# Nanobody interface with a bacterial probable N-acetyltransferase

The starting design was a nanobody (VHH) modelled against bacterial probable N-acetyltransferase 14, with all three CDR loops and part of its framework touching the target. Every structure and binding outcome here comes from computation rather than experiment.

Target sequence: MDLLLLADPSEKLIAQYLRRGDCYVAKTEDGDFVGVYVLLPTRPDTAELVNVAVDERHQGNGIGKALVLHAIDTARREGYRTIEAGTGNSSVGQLALYQKCGFRIVGVDLDFFARHYDEPIFENGIRCRDMIRMSQDL

Starting nanobody: EVQLQESGGGLVQAGGSLRLSCAASGSLFPDALFGWYRQAPGKQREVVAVITSRGGAKYVDSVKGRFTISRDNAKNTVYLQMNSLKPEDTAVYYCNVQQPYLSDNGEWGKGTLVTVSS

Backbone model:
Amino acid sequence: MDLLLLADPSEKLIAQYLRRGDCYVAKTEDGDFVGVYVLLPTRPDTAELVNVAVDERHQGNGIGKALVLHAIDTARREGYRTIEAGTGNSSVGQLALYQKCGFRIVGVDLDFFARHYDEPIFENGIRCRDMIRMSQDL
Amino acid sequence: EVQLQESGGGLVQAGGSLRLSCAASGSLFPDALFGWYRQAPGKQREVVAVITSRGGAKYVDSVKGRFTISRDNAKNTVYLQMNSLKPEDTAVYYCNVQQPYLSDNGEWGKGTLVTVSS
Repeated sequence: MDLLLLADPSEKLIAQYLRRGDCYVAKTEDGDFVGVYVLLPTRPDTAELVNVAVDERHQGNGIGKALVLHAIDTARREGYRTIEAGTGNSSVGQLALYQKCGFRIVGVDLDFFARHYDEPIFENGIRCRDMIRMSQDL
Repeated sequence: EVQLQESGGGLVQAGGSLRLSCAASGSLFPDALFGWYRQAPGKQREVVAVITSRGGAKYVDSVKGRFTISRDNAKNTVYLQMNSLKPEDTAVYYCNVQQPYLSDNGEWGKGTLVTVSS
């Protein structure tokens, strides 16, 4: 899937994706930073979408979806059979985004964040405790 | 919450070198992505270099061969070694960290000024 062919708001903003190692940086036509994602190989046929971030000046414009779709297409083009992602139970917007992009919930690692952090983390008024593990066949 | 503190900026003659440091404090995942960005007066902020948790580093073309990004995961510190500096490298340099798994999990440092005189 070529993100540049989609008729959504991100097509007006993202002019290019630049690969920086395992990192992909999206920029405007004027070269302004828009967002970034990291796609790491975890197993021979599996990649993980580890970081997805949109510059706060550009949030709310569909950029997150464009980054995730681009990552999926990148993983498919590079020959992976599976793309994985994880998100906290409290990150309800990200959970919705990944599902809209074709990810399915495949597991839950209970207390993942409690085991890895001494301080509680809260998002959306929800304590972040569990890792929601997601994947998509490519 | 993560906080970033840059240091090492200053005034340097063209052809000179500087080393920037960015110390991260707070709760960091091992898979945190670090980067250096810069913004020259009147220009947009641009990526300079990024480094993954596995040490994979990438650079914008204008700094390849001159700049080196590195990280010390034990100290949660990222460095930018800047060699063969040119006047066009003059900018405020910002450290950025992006953490995995959570929606709004990125932080910026306050920046450190680098001025390269001819």

Numbering runs sequentially along each chain and follows no antibody scheme. In CDR1, F29 lay against the target's aromatic cluster of F112, F113 and Y117, while L33 rested on target C23, V36 and V38. CDR2 sat near target R20 to C23. In CDR3, Y101 packed against target G86, F112, F113 and M131, and its backbone hydrogen-bonded to target T87, G88 and Q94. Each round mutated the template, meaning the best design so far.

## CDR1, CDR3 and the aromatic cluster

Round 1 made D31T/Y101E/S103Q, changing Y101 along with D31, which touched target V50, and S103, whose backbone bonded to target E123. The predicted complex was far less stable. No reliable pose emerged, but glutamate probably suited the tyrosine's nonpolar surroundings poorly.

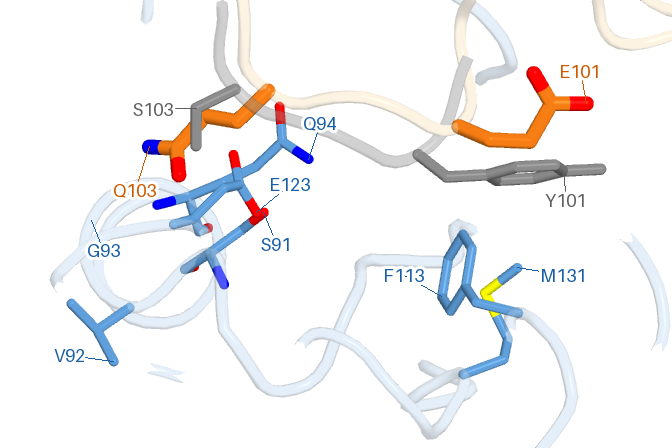
Y101E/S103Q overlaid on the template's pose, with old side chains gray, new ones orange and target residues, including Q94, F113 and E123, blue. In every panel, a dashed line is a polar contact in that particular model; the discussion ignores those that don't recur across predictions.

Round 2 made S27N/R54T/S103G, at residues touching target Y117, the P41 backbone and E123, respectively. In predicted binding, this was neither a gain nor a loss, and the template stayed. N27 kept its contact, T54 had no steady partner, and G103's backbone bonded to target S91 and E123. Small changes may have cancelled.

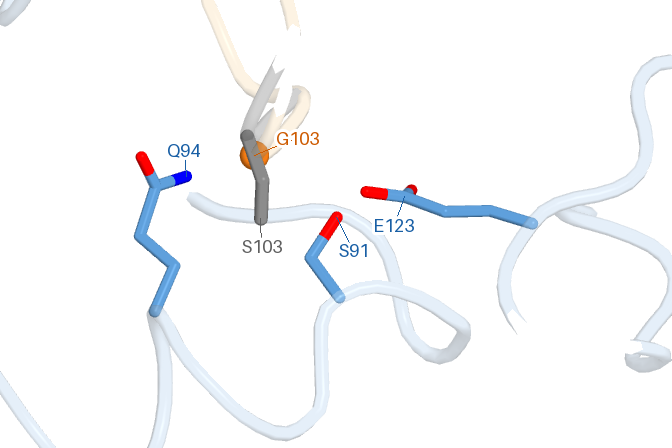
S103G beside target S91, Q94 and E123.

Round 3 made F29K/L33G/Q98Y. F29 had met the aromatic cluster, L33 the patch around target V36, and Q98 target N51 and A53. The nanobody was predicted to bind far more weakly. Its placement was uncertain, though removing two hydrophobic side chains plausibly cost packing.

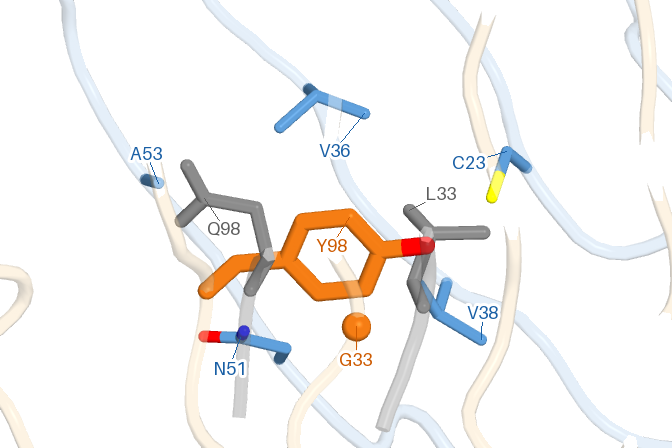
Q98Y/L33G with target C23, V36, V38, N51 and A53.

In round 4, S53R/Y101G/S103T changed S53, which had no steady partner, and the CDR3 residues against target F113 and E123. The modelled complex was less stable and had no clear pose. Glycine may have hurt by removing the ring and loosening the loop.

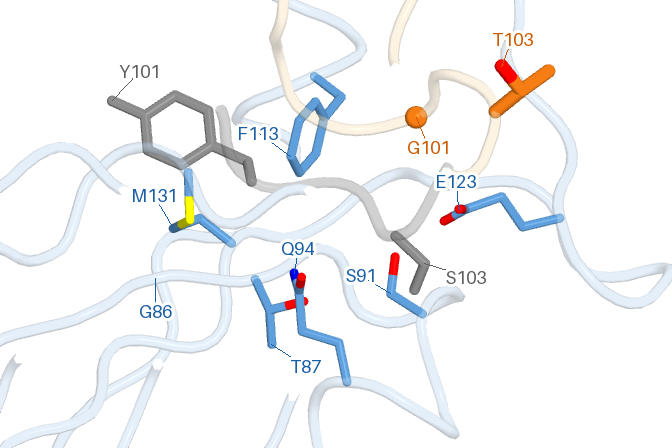
Y101G/S103T overlaid on the template's pose near target F113, E123 and M131.

Round 5 made F29P/L33F/Y101L, replacing both rings facing target F112 and F113 and the leucine on target V36. For predicted binding, this was a step backward. The pose was unresolved, but all three replacements were nonpolar, suggesting that shape mattered as well as hydrophobicity.

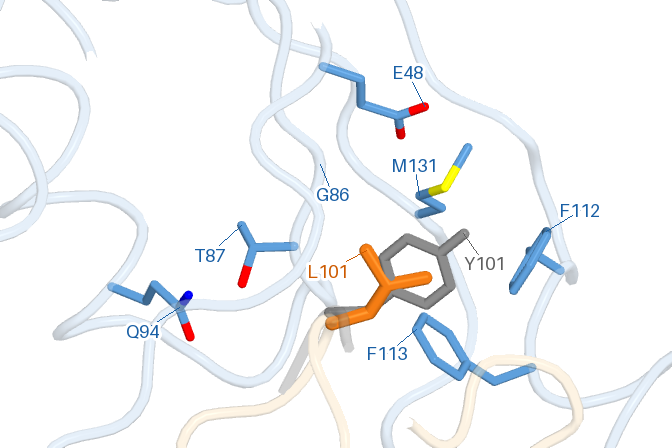
Y101L among target E48, F112, F113 and M131.

Round 6 made F29Y/T52I/R54Y. F29 had packed on the cluster, T52 had grazed target D22, and R54 had bonded to target P41. The nanobody was expected to bind about as strongly as before, and was not kept. Y29 only brushed target Y117, while I52, Y54 and S103 packed on target V38, L40 and Q94, respectively, perhaps compensating.

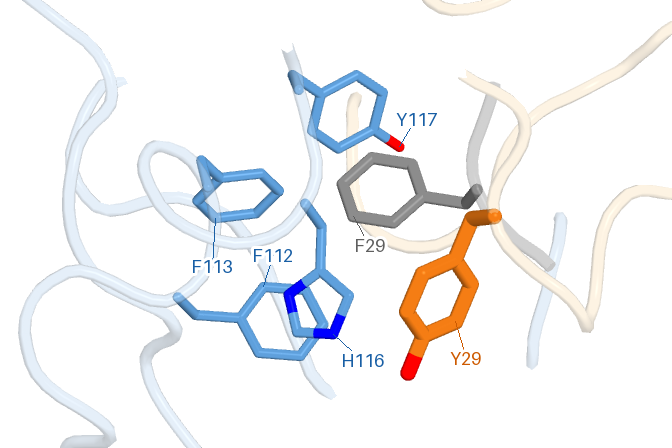
F29Y beside target F112, F113, H116 and Y117.

In round 7, S27E/Y101H altered the serine on target Y117 and the tyrosine on target F112, F113 and M131. The computed complex was less stable, with no dependable pose. Histidine's smaller, more polar ring may have filled the site poorly, although the added charge could also have contributed.

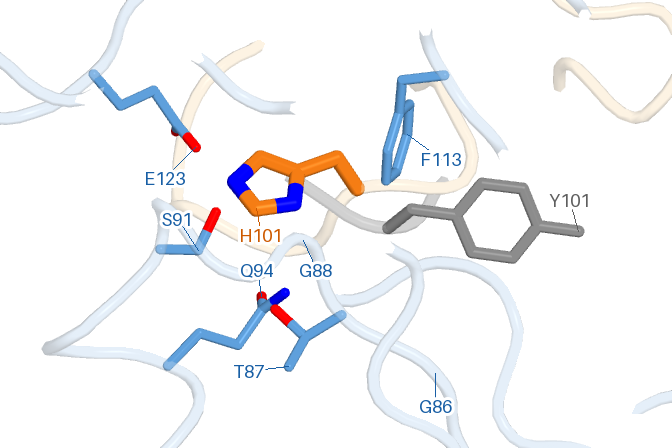
Y101H overlaid on the template's pose near target G86, Q94 and F113.

Round 8 made F29Y/L102G. F29 had faced the cluster, and L102 had packed on target F113, I121 and E123. In binding terms, the prediction fell below the template. The variant could not be placed confidently. Since F29Y had been tolerated in round 6, losing the leucine was the likelier cause.

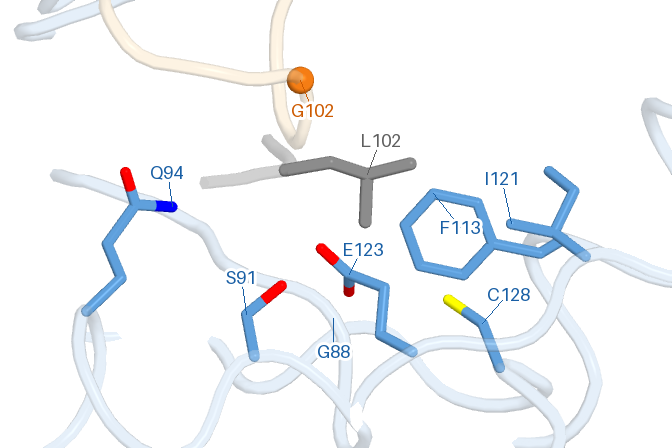
L102G overlaid on the template's pose near target F113, I121 and E123.

Round 9 made D31E/L33D, where D31 had touched target V50 and L33 target C23, V36 and V38. The nanobody was predicted to bind far more weakly. No firm pose resulted, but burying a carboxylate against that nonpolar patch would probably be costly.

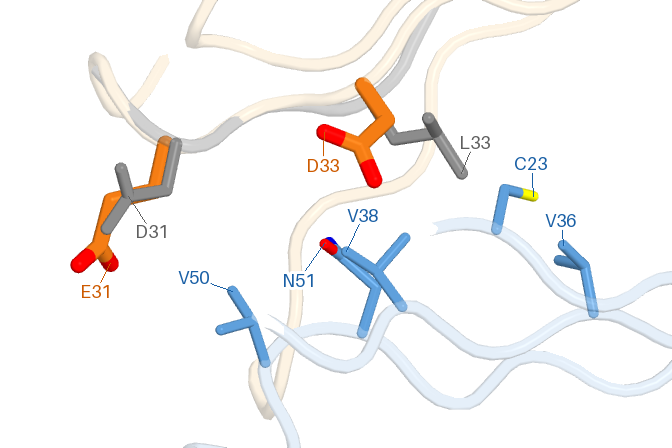
D31E/L33D overlaid on the template's pose near target C23, V36, V38 and V50.

In round 10, L28I/Y101L changed a leucine that skimmed target Y117 and the tyrosine against target F113 and M131. The modelled complex was less stable, and its geometry was uncertain. With L28I conservative and peripheral, suspicion again fell on the missing tyrosine.

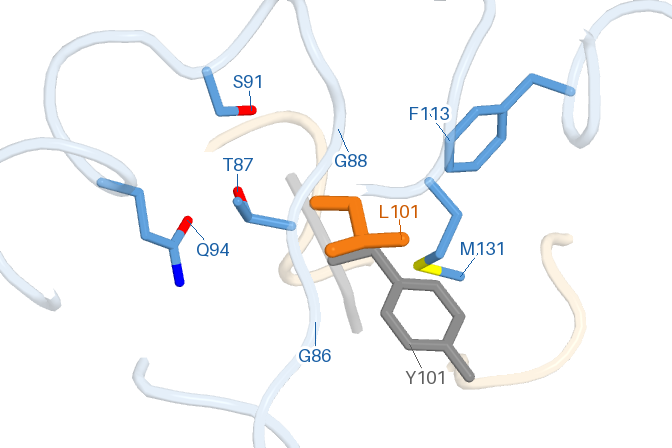
Y101L with target G86, Q94, F113 and M131.

## CDR2, the target's strands and neighbouring contacts

Round 11 made L33I/Y59H/Q99E. L33 had sat on the nonpolar patch, while Y59 lightly touched target R20, and Q99 target N51 and Y117. Predicted binding took a step backward. Without a trustworthy pose, the contacts could not explain why.

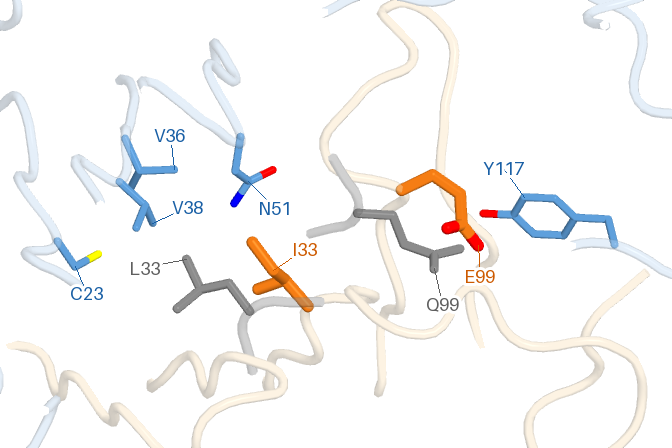
L33I/Q99E with target V36, V38, N51 and Y117.

Round 12 made T52S/Y59N/Q98K, still on the starting design. T52 and Y59 had grazed target D22 and R20, respectively, and Q98 had contacted target N51 and A53. The nanobody was predicted to bind far more strongly and became the template.

S52 now hydrogen-bonded to target D22 and packed on target V38, and N59's backbone bonded to target R20. K98 kept the glutamine's contacts. Smaller side chains may have let CDR2 settle closer, though no mutation was tested alone.

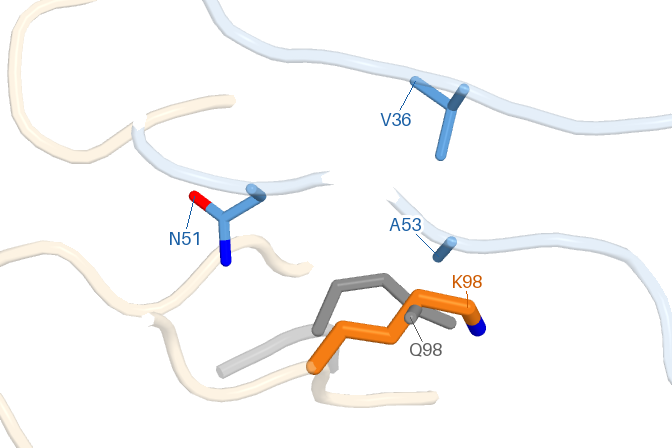
Q98K beside target V36, N51 and A53.

Round 13 made F29M/K58H. In the new template, F29 packed on target F112, F113, H116 and Y117, while K58 scarcely reached target G21. The predicted complex was far more stable, and both mutations were carried forward.

M29 kept all those partners except F113, and H58 packed on target V25 and F33. Nanobody R54 and the G56 backbone also engaged target D22, and Y101 gained a hydrogen bond to target E48. A ring plausibly suited the nonpolar strand surface better than lysine did, but the flexible methionine may have shared the credit.

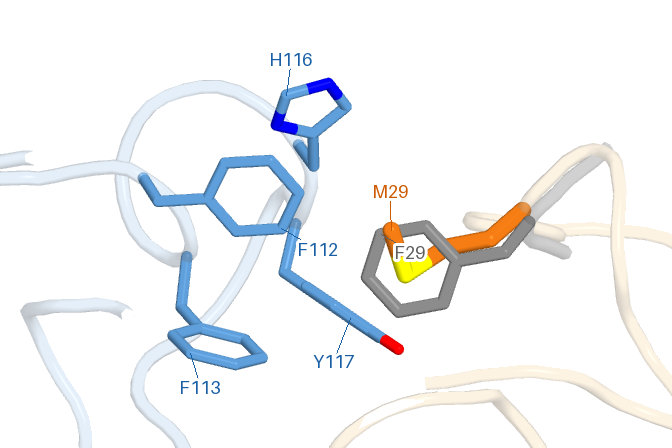
F29M against target F112, F113, H116 and Y117.

Round 14 made S53G/G56S/Q99L. S53 had lacked a steady contact, G56's backbone had bonded to target D22, and Q99 had brushed target N51 and Y117. In predicted binding, this was neither a gain nor a loss, so the template stood.

G53 stayed free, S56 hydrogen-bonded to target R20 and D22, and L99 packed on target Y117. Nanobody K64, however, came near the like-charged target R20. That repulsion, or the cost of stripping water from polar groups, may have offset the added contacts.

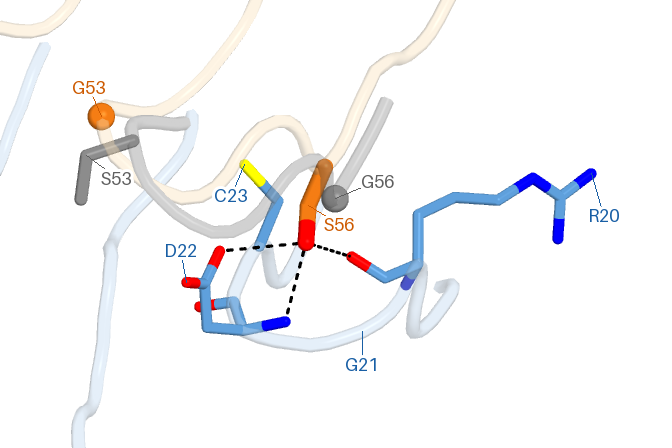
G56S/S53G near target R20, G21, D22 and C23.

## The loops around target D22, D118 and E123

Round 15 made S27L/A57Q/H58F. S27 had touched target Y117 and bonded to the target's D118 backbone, A57 had grazed target R20, and H58 had rested on target V25 and F33. The nanobody was expected to bind about as strongly as before, and was not adopted.

F58 added target L18 to its partners, suggesting that another ring fitted there, while Q57 made only glancing contact. L27 lost the backbone bond, and nanobody D61 lost its salt bridge to target K27, possibly cancelling any benefit.

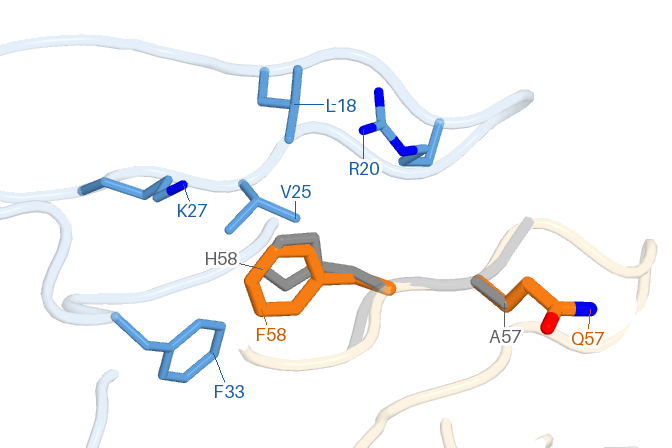
H58F/A57Q with target L18, R20, V25 and F33.

In round 16, S27N/A57P/D104Q changed the serine at target Y117 and D118, the alanine near target R20, and an aspartate close to the like-charged target E123. The modelled complex was far less stable.

N27 kept only the Y117 contact, P57 had no steady partner, and Q104 skimmed target Q59. In CDR2, S52 came off target V38, and R54 and G56 came off target D22. Proline may have distorted that loop, outweighing any relief of charge repulsion.

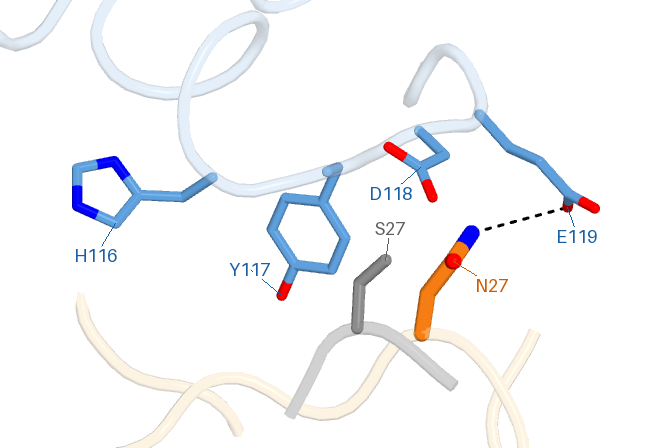
S27N beside target H116, Y117 and D118.

Round 17 made S27L/S52K. S27 had contacted target Y117 and D118, and S52 target D22 and V38. For predicted binding, this was a large step backward.

L27 still touched target Y117, and K52 formed a salt bridge with target D22 but left V38. Nanobody R54 lost its packing on target D22 and L40, and framework R45 lost its salt bridge to target E56. S27L had been tolerated in round 15, so crowding by the long lysine seemed the likelier cause.

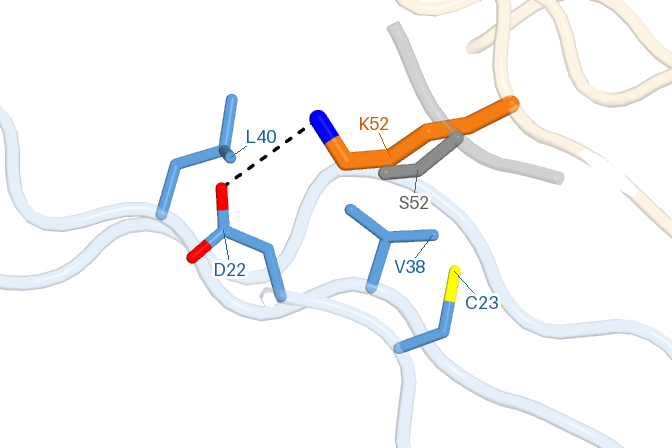
S52K among target D22, C23, V38 and L40.

Round 18 made H58N/K98Q/L102M. H58 had packed on target V25 and F33, K98 had contacted target N51 and A53, and L102 had touched target F113. The nanobody was predicted to bind more weakly.

N58 bonded to the target backbone at L18 and C23 but left F33. Q98 kept the lysine's contacts, and M102 added target I121 and C128. Elsewhere, G56 and S103 lost backbone bonds to target D22 and E123, and W108 left target E56. The new contacts may have come at the expense of the overall fit.

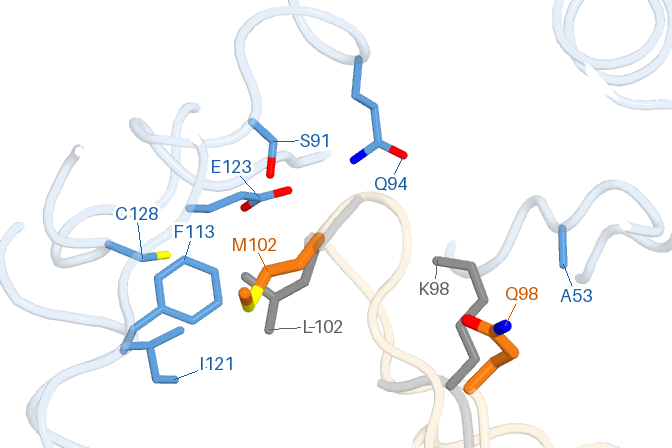
L102M/K98Q with target A53, F113, I121 and C128.

## The whole interface

The best design was the round 13 template, carrying F29M/T52S/K58H/Y59N/Q98K. It had a confidently modelled interface and was predicted to bind far better than the start.

Final nanobody: EVQLQESGGGLVQAGGSLRLSCAASGSLMPDALFGWYRQAPGKQREVVAVISSRGGAHNVDSVKGRFTISRDNAKNTVYLQMNSLKPEDTAVYYCNVKQPYLSDNGEWGKGTLVTVSS

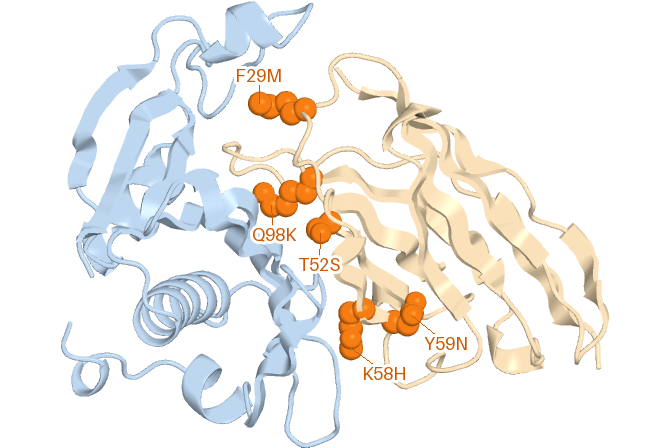
The whole final complex, with the target pale blue, the nanobody pale orange and side chains that differ from the start as orange spheres.

The predictions favored hydrophobic coverage of the target's aromatic cluster, with tyrosine at nanobody position 101, leucine at 102 and methionine at 29. Leucine was also preferred at 33. Every variant that replaced L33, Y101 or L102 fared worse, although each carried other mutations too.

In CDR2, they favored a small hydrogen-bonding residue at 52 beside target D22, supported by R54 and the G56 backbone, and a ring at 58 against target V25 and F33. Nanobody N59 and K98 belonged to the favored combination, but their individual contributions remained unknown. Framework R45 and D61 added salt bridges to target E56 and K27.

The predictions disfavored variants with acidic residues at nanobody positions 33 or 101, glycine at 33, 101 or 102, lysine at 52 or proline at 57. Extra local contacts, even a salt bridge, brought no predicted gain when established contacts elsewhere were lost.